Side-chain changes in a minibinder against a HicB family antitoxin

The site on this type II toxin-antitoxin system HicB family antitoxin, from Alphaproteobacteria, poses a mixed chemical problem. A binder must cover nonpolar side chains on a helix and a set of strands while also accommodating acidic, glycine-rich loops, where burying a charge or a backbone group without a partner can be costly. All structures and binding outcomes here were computed, and none was measured in an experiment.

Target sequence: MADTHYEIRVTPLSQEDGGGYMAMVPDLDGCVSDGETPQEAVANAMDAIAQWLQARQEMGRAIPAPGSAARQQSHPRKPEKLAGG

Starting binder: SNNSSSGILDNLKRILDELEEVAEEVEEELEEADEDDEEGKEEIEAYKKFIDLQISMVSKVIKRIRDSKEMEKRPDKGSAEVEEIKKEVEAQ

The predicted pose of the binder on its target:
């Protein structure tokens, strides 16, 4: 179930930010999670990755390749085959 | 010092703003969709769900950070026991 190819960046949150950890997946735009420990943040990120990929595939779109951060596929505004014409 | 939380929160807010702009445009596309094109409407709806999922994930982390900052600013407002202790000390 876990995707082993996507980088997960774990960042500690300062005391001002309430402590704990944030996890980001740079190849999957908008795919973030949090946790009280690094292990929890990573586990939540793997679940977020699975949900993100499932939703992307349900759109009929290709999933981003690992290492594709900052590619234009992050937020497609409208797939061309949805143009209704 | 250089581990400013404003950098993380600002970045998340920027991402959320972009996602919300996409969500508004997708909502307009759904309203303008040809009612005879059921497959096109279903694909637009799936795209909206995808965008809403991203919004939900980003918003959750933003909320964690904001809720923590509000708790720090108002720790004594949620504790009636602290106020009772103050009254007992002053009464003596």
């Amino acid at each position: 179930m876990a995707d082993t190819h996507y980088e997960i960046r774990v960042t500690p949150l300062s005391q001002e930010d309430g402590g704990g950890y944030m996890a980001m997946v740079p190849d999957l735009d908008g795919c973030v999670s949090d946790g009280e420990t690094p292990q929890e943040a990573v586990a939540n990120a793997m679940d977020a990755i699975a949900q993100w990929l499932q939703a992307r595939q349900e759109m009929g779109r290709a999933i981003p390749a690992p290492g594709s951060a900052a590619r234009q596929q992050s937020h497609p505004r409208k797939p061309e085959k949805l143009a209704g014409g | 010092s250089n581990n400013s939380s404003s950098g993380i929160l600002d970045n998340l807010k920027r991402i959320l703003d972009e996602l919300e702009e996409v969500a508004e445009e997708v909502e307009e596309e759904l309203e303008e969709a040809d009612e005879d094109d059921e497959e096109g409407k279903e694909e637009i709806e799936a795209y909206k769900k995808f965008i809403d999922l991203q919004i939900s994930m980003v918003s959750k982390v933003i909320k964690r950070i904001r809720d923590s900052k509000e708790m720090e600013k108002r720790p004594d407002k949620g504790s009636a026991e602290v106020e009772e202790i103050k009254k007992e000390v002053e009464a003596q």

The starting binder met the target mainly through helix 2, with support from helix 1. Each mutant was made from, and compared with, the best design so far, called the baseline. Residues belong to the binder unless marked as the target's.

1. E29K, Y47E and K69R together improved predicted binding. On helix 2, E47 kept the tyrosine's contact with target M59 but gave up target R77. R69 preserved the salt bridge to target D17 and also reached target E16, plausibly a good use of arginine's broad cationic head. Nearby, Q54 gained a hydrogen bond to the backbone of target D29, while position 29 had no steady contact. All three changes entered the baseline.

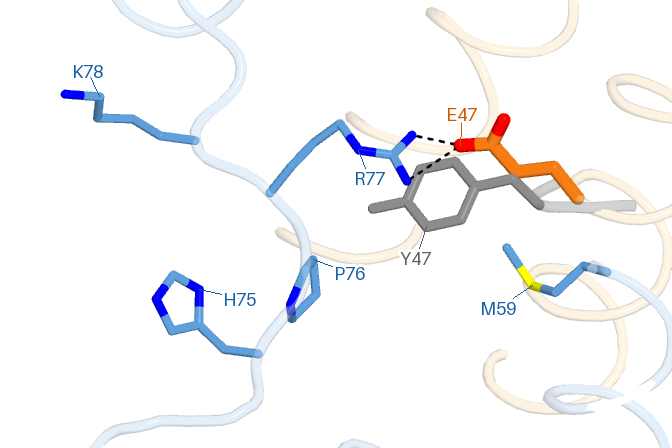
Y47E beside target M59 and R77, with the old side chain gray, the new one orange and target residues blue. Each close-up shows one of several predicted models, with close polar atoms joined by dashes; only those that persist from model to model count as bonds in the text.

2. The mutant with L53F and I65L ranked far lower. On helix 2, F53 extended from target Q51 to W52 and A55, and L65 added target L13 to D17, but R64 lost its hydrogen bond to the backbone of target G19. Touching more surface did not appear to mean fitting it better.

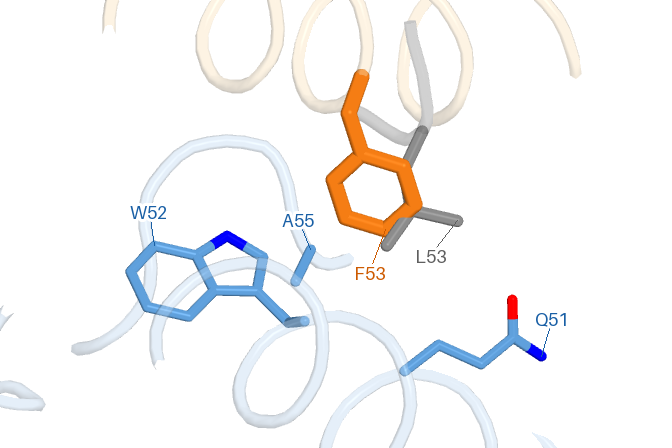
L53F with target Q51, W52 and A55.

3. With I8Y, E25G and E28Q, all on helix 1, predicted binding was essentially unchanged. Y8 still lay against target L13 and M22 and added a hydrogen bond to target D17, suggesting room for a ring here. Positions 25 and 28 stayed clear of the target. The baseline was kept.

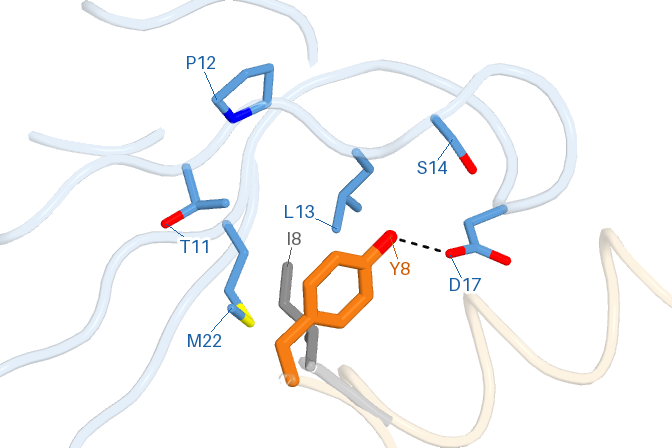
I8Y with target L13, D17 and M22.

4. E25A, L53Y and I65M were predicted to be strongly deleterious as a set. Y53 added a hydrogen bond to target Q51, M65 stayed on target D17, and A25 made no lasting contact. M57, however, left target A48, perhaps because the ring one turn away altered the helix's fit.

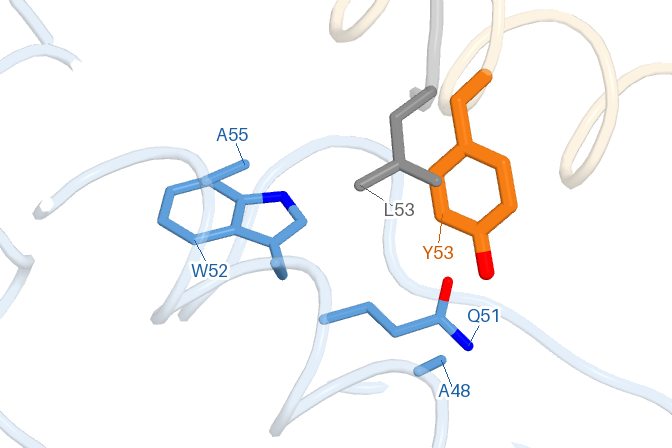
L53Y with target A48, Q51, W52 and A55.

5. A46V with Q54N, both on helix 2, was inferior by the score. V46 touched target E58 as well as M59. The shorter N54 traded the bond to the target D29 backbone for one to target W52 and contact with G30, and V61 lost target V32. The same amide on a shorter stem evidently found different partners.

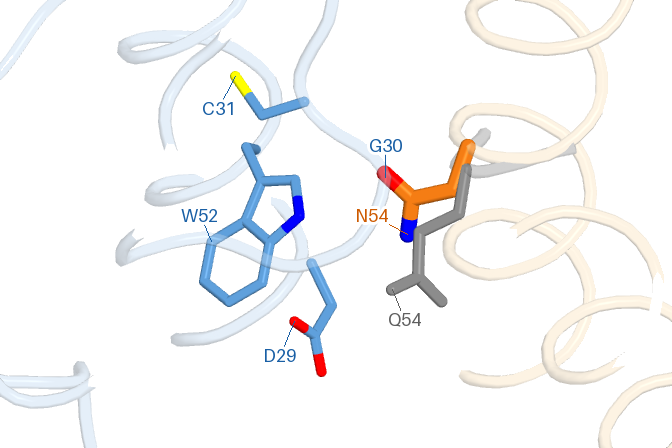
Q54N with target D29, G30 and W52.

6. Combining L12F, E21A and F50Y reduced predicted binding. F12 on helix 1 reached target V32 in addition to M22, and position 21 remained outside the interface. Y50 kept the phenylalanine's place among target W52, A55, R56 and M59 and hydrogen-bonded to R56. These gains may have cost the neighbors their fit, since Q54 lost its backbone bond and V61 left target M22.

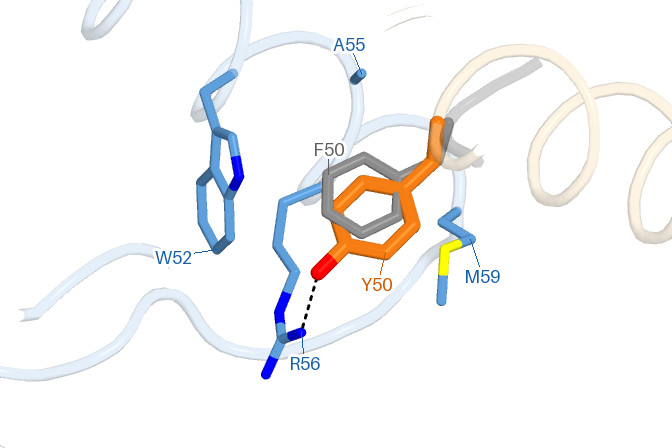
F50Y with target W52, A55, R56 and M59.

7. F50Y paired with L53A ranked far lower. The complex could not be modelled with confidence, so no new contacts can be described. Both original side chains had rested on the target's helix, and adding a hydroxyl to one while trimming the other may have undermined that nonpolar patch.

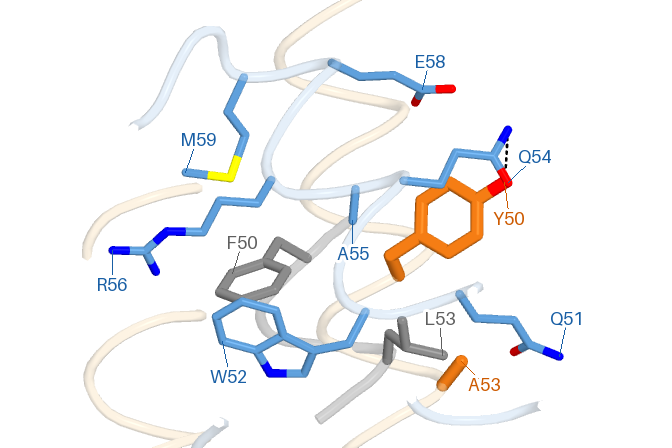
F50Y and L53A with target Q51, W52, A55, R56 and M59.

8. L19N and R69L lowered predicted binding. Neither residue at position 19 of helix 1 held a contact. L69 only grazed target E16 and could not form the salt bridge to target D17, which S68 also stopped touching. Removing a positive charge beside this acidic loop is a likely cause.

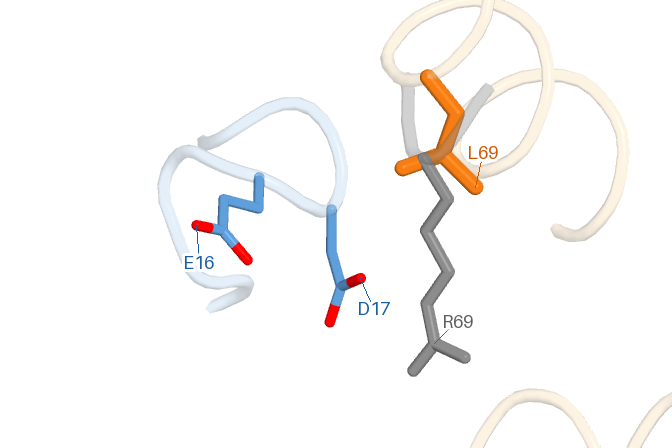
R69L with target E16 and D17.

9. The set I8T, L12E and E47S was predicted to be deleterious. T8 lost target L13 and M22, E12 placed a carboxylate against the nonpolar M22, and S47 only brushed target M59 and L82. This hydrophobic strand surface probably needs nonpolar cover from helix 1.

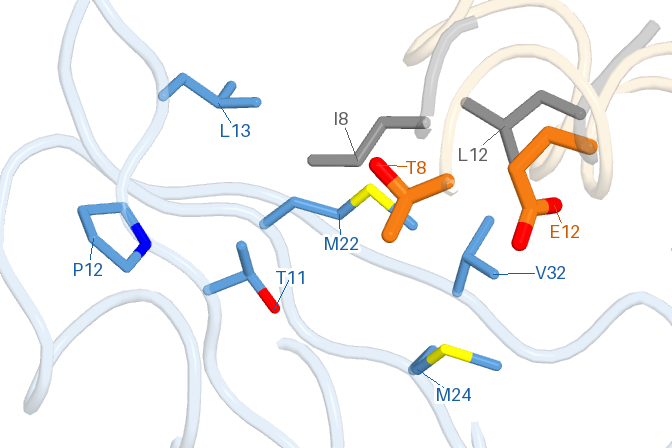
I8T and L12E with target L13, M22 and V32.

10. L53Y with Q54V was greatly inferior by the score. Y53 touched target Q51, as leucine had. V54 rested on target G30 but had no side-chain donor for the target D29 backbone, and K60 lost its salt bridge to target D34. Either change could have been responsible.

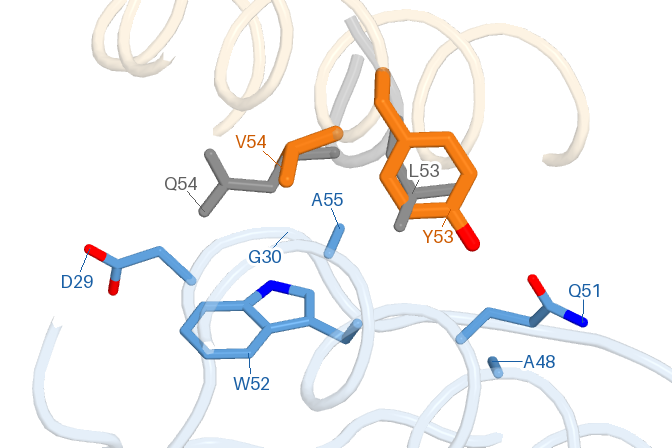
L53Y and Q54V with target D29, G30 and Q51.

11. Predicted binding fell sharply with Q54S, V58Y and I65Y. The short S54 hardly reached target D29 and G30, while Y58 spread from target G30 to V32 and Y65 from target D17 to L13. The binder shifted, separating E47 from target M59, F50 from target R56 and K60 from target D34. The rings may have been too bulky for the original seating.

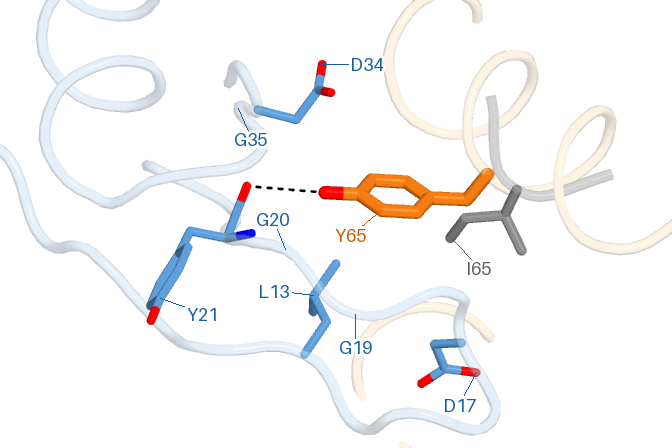
I65Y with target L13 and D17, the old binder laid onto the new pose.

12. The Q54I and S68N mutant ranked lower. I54 lay against target G30 and W52 without the bond to target D29. S68, late in helix 2, had hydrogen-bonded to the backbone of target Q15, E16 and G18, whereas N68 merely touched G18. The pose moved too, which made the separate effects hard to judge.

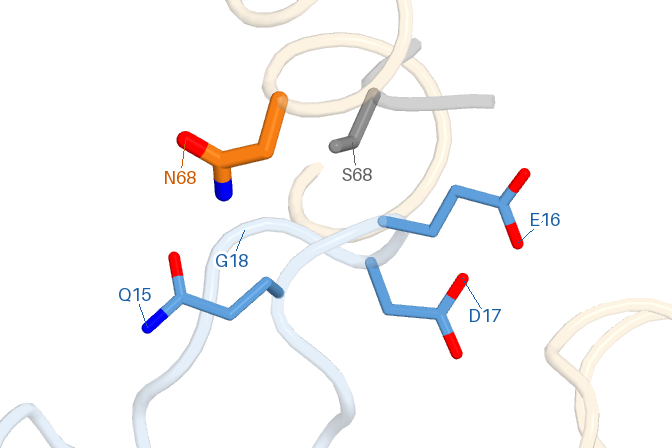
S68N with target Q15, E16, D17 and G18.

13. L19F and E43Q were predicted to be beneficial. Neither position had held a steady contact before. Now F19 reached from helix 1 to target D29 and G30, where glycine's lack of a side chain can let a ring lie close. On helix 2, Q43 bonded to the backbone of target M59, presumably through the amide donor that glutamate lacks. Although E72 came near the like-charged target E16, both changes were carried forward.

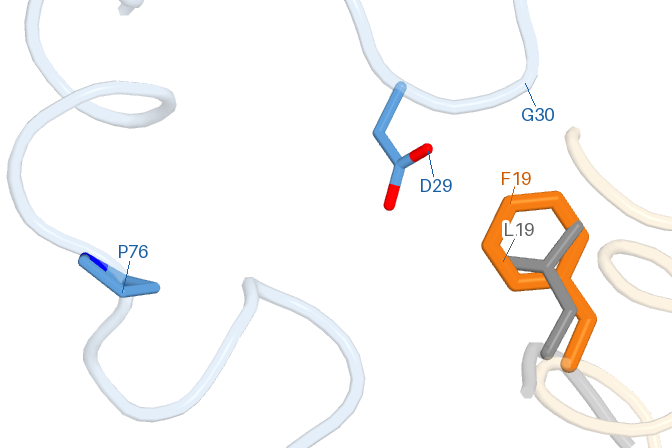
L19F with target D29, G30 and P76.

14. Q54N with V61T reduced predicted binding. N54 again exchanged the target D29 backbone for target W52. T61, on helix 2, kept target M22 and V32, lost S33 and hydrogen-bonded to D34. That bond may not have repaid the cost of a hydroxyl beside nonpolar strand residues.

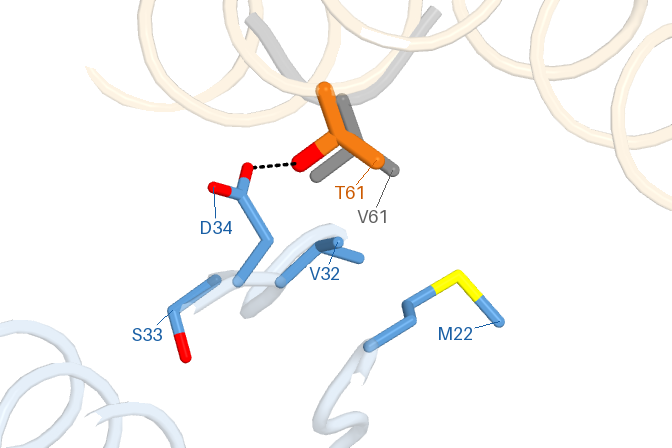
V61T with target M22, V32, S33 and D34.

15. Q54H, R64H and E72Y ranked far lower. H54 retained the bond to target D29 and added one to target W52, and Y72 lay on target Q15 and E16. H64 still touched target D34 but lost arginine's salt bridges to target D34 and E36 and its bond to the target G19 backbone. K60 also lost its salt bridge. A short, mostly neutral histidine probably served this acidic patch poorly.

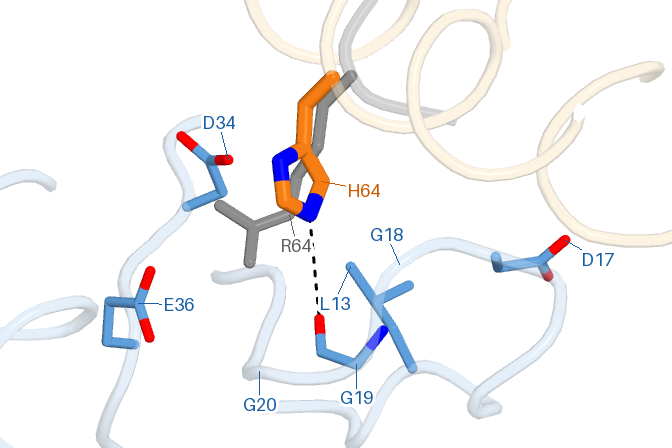
R64H with target G19, D34 and E36.

16. E21Q and Q54Y were predicted to be highly deleterious, and no reliable pose emerged. E21 had been away from the interface, so suspicion falls on the ring replacing the glutamine that bonded to target D29, though no contacts were available to explain the result.

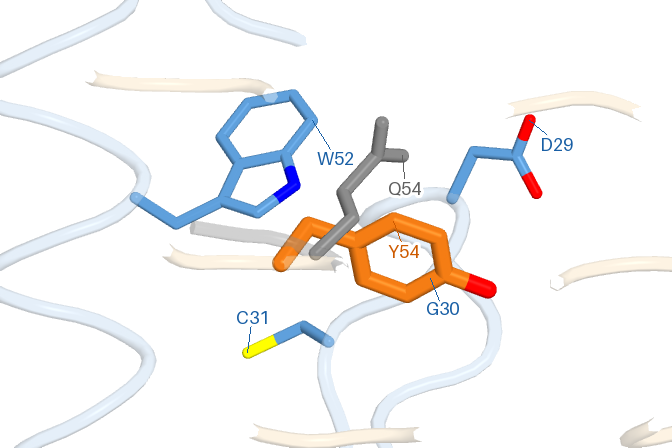
Q54Y with target D29, G30 and W52.

17. S68L with E72I was superior by the score. Both new side chains, late in helix 2, settled against target G18. L68 gave up serine's backbone bonds, and I72 removed the negative charge beside target E16. I8 gained contact with target L13, while K60 lost its salt bridge. Relieved repulsion and nonpolar cover of the glycine may have outweighed the losses, and the pair joined the baseline.

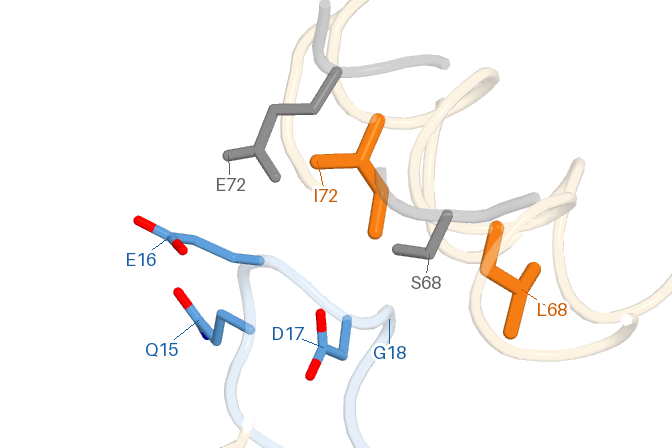
S68L and E72I with target E16 and G18.

18. E81S and E83A were predicted to be about neutral. These helix 3 positions had no steady target contact before or after, so removing their charges probably mattered little. Neither change was retained.

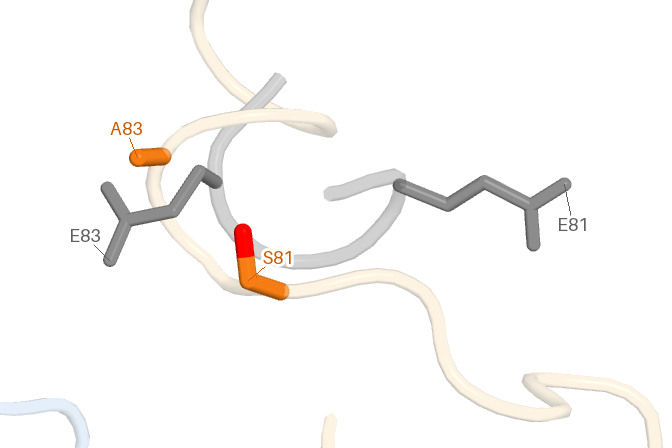
E81S and E83A, the old binder laid onto the new pose, with no target residue close enough to draw.

19. V61I, I65Q and R69M greatly reduced predicted binding. I61 kept valine's partners, target M22, V32, S33 and D34, but V58 left target G30. The polar Q65 stayed on target D17 and lost L13, and M69 forfeited the salt bridge to D17, only skimming target E16. As with R69L, losing the charge probably contributed.

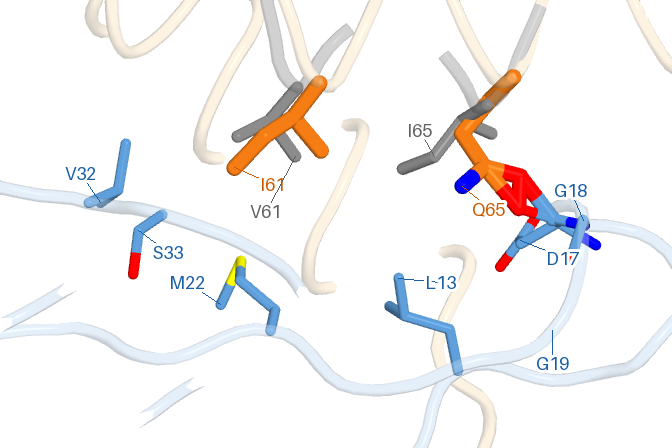
V61I and I65Q with target L13, D17, M22 and V32.

The best design overall was mutant 17, carrying L19F, E29K, E43Q, Y47E, S68L, K69R and E72I. It ranked far higher than the start, and its interface was predicted with confidence.

Final binder: SNNSSSGILDNLKRILDEFEEVAEEVEEKLEEADEDDEEGKEQIEAEKKFIDLQISMVSKVIKRIRDLREMIKRPDKGSAEVEEIKKEVEAQ

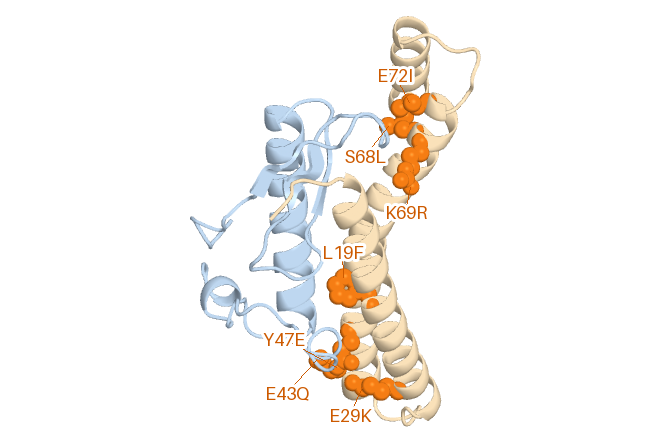
The whole final complex, with the target pale blue, the binder pale orange and side chains that differ from the start as orange spheres.

Because changes came in groups, preferences at single positions remain inferences. The predictions favor a nonpolar core: F50 and L53 on the target's helix, V58 on target G30, and I8, L12, V61 and I65 over the strands and nearby target L13. Around it, they favor glutamines at 43 and 54 bonding to the target backbone, and arginines at 64 and 69 pairing with target D34 and D17. Beside the target's exposed glycines, they favor a ring at 19 and aliphatic side chains at 68 and 72.

They disfavor polar replacements in that core, loss of either arginine, and rings at 53, 58 or 65. Every mutant that altered L53, Q54 or I65 ranked lower, even when it added contacts, so the predictions favor leaving these in place and building outward at the rim of the site.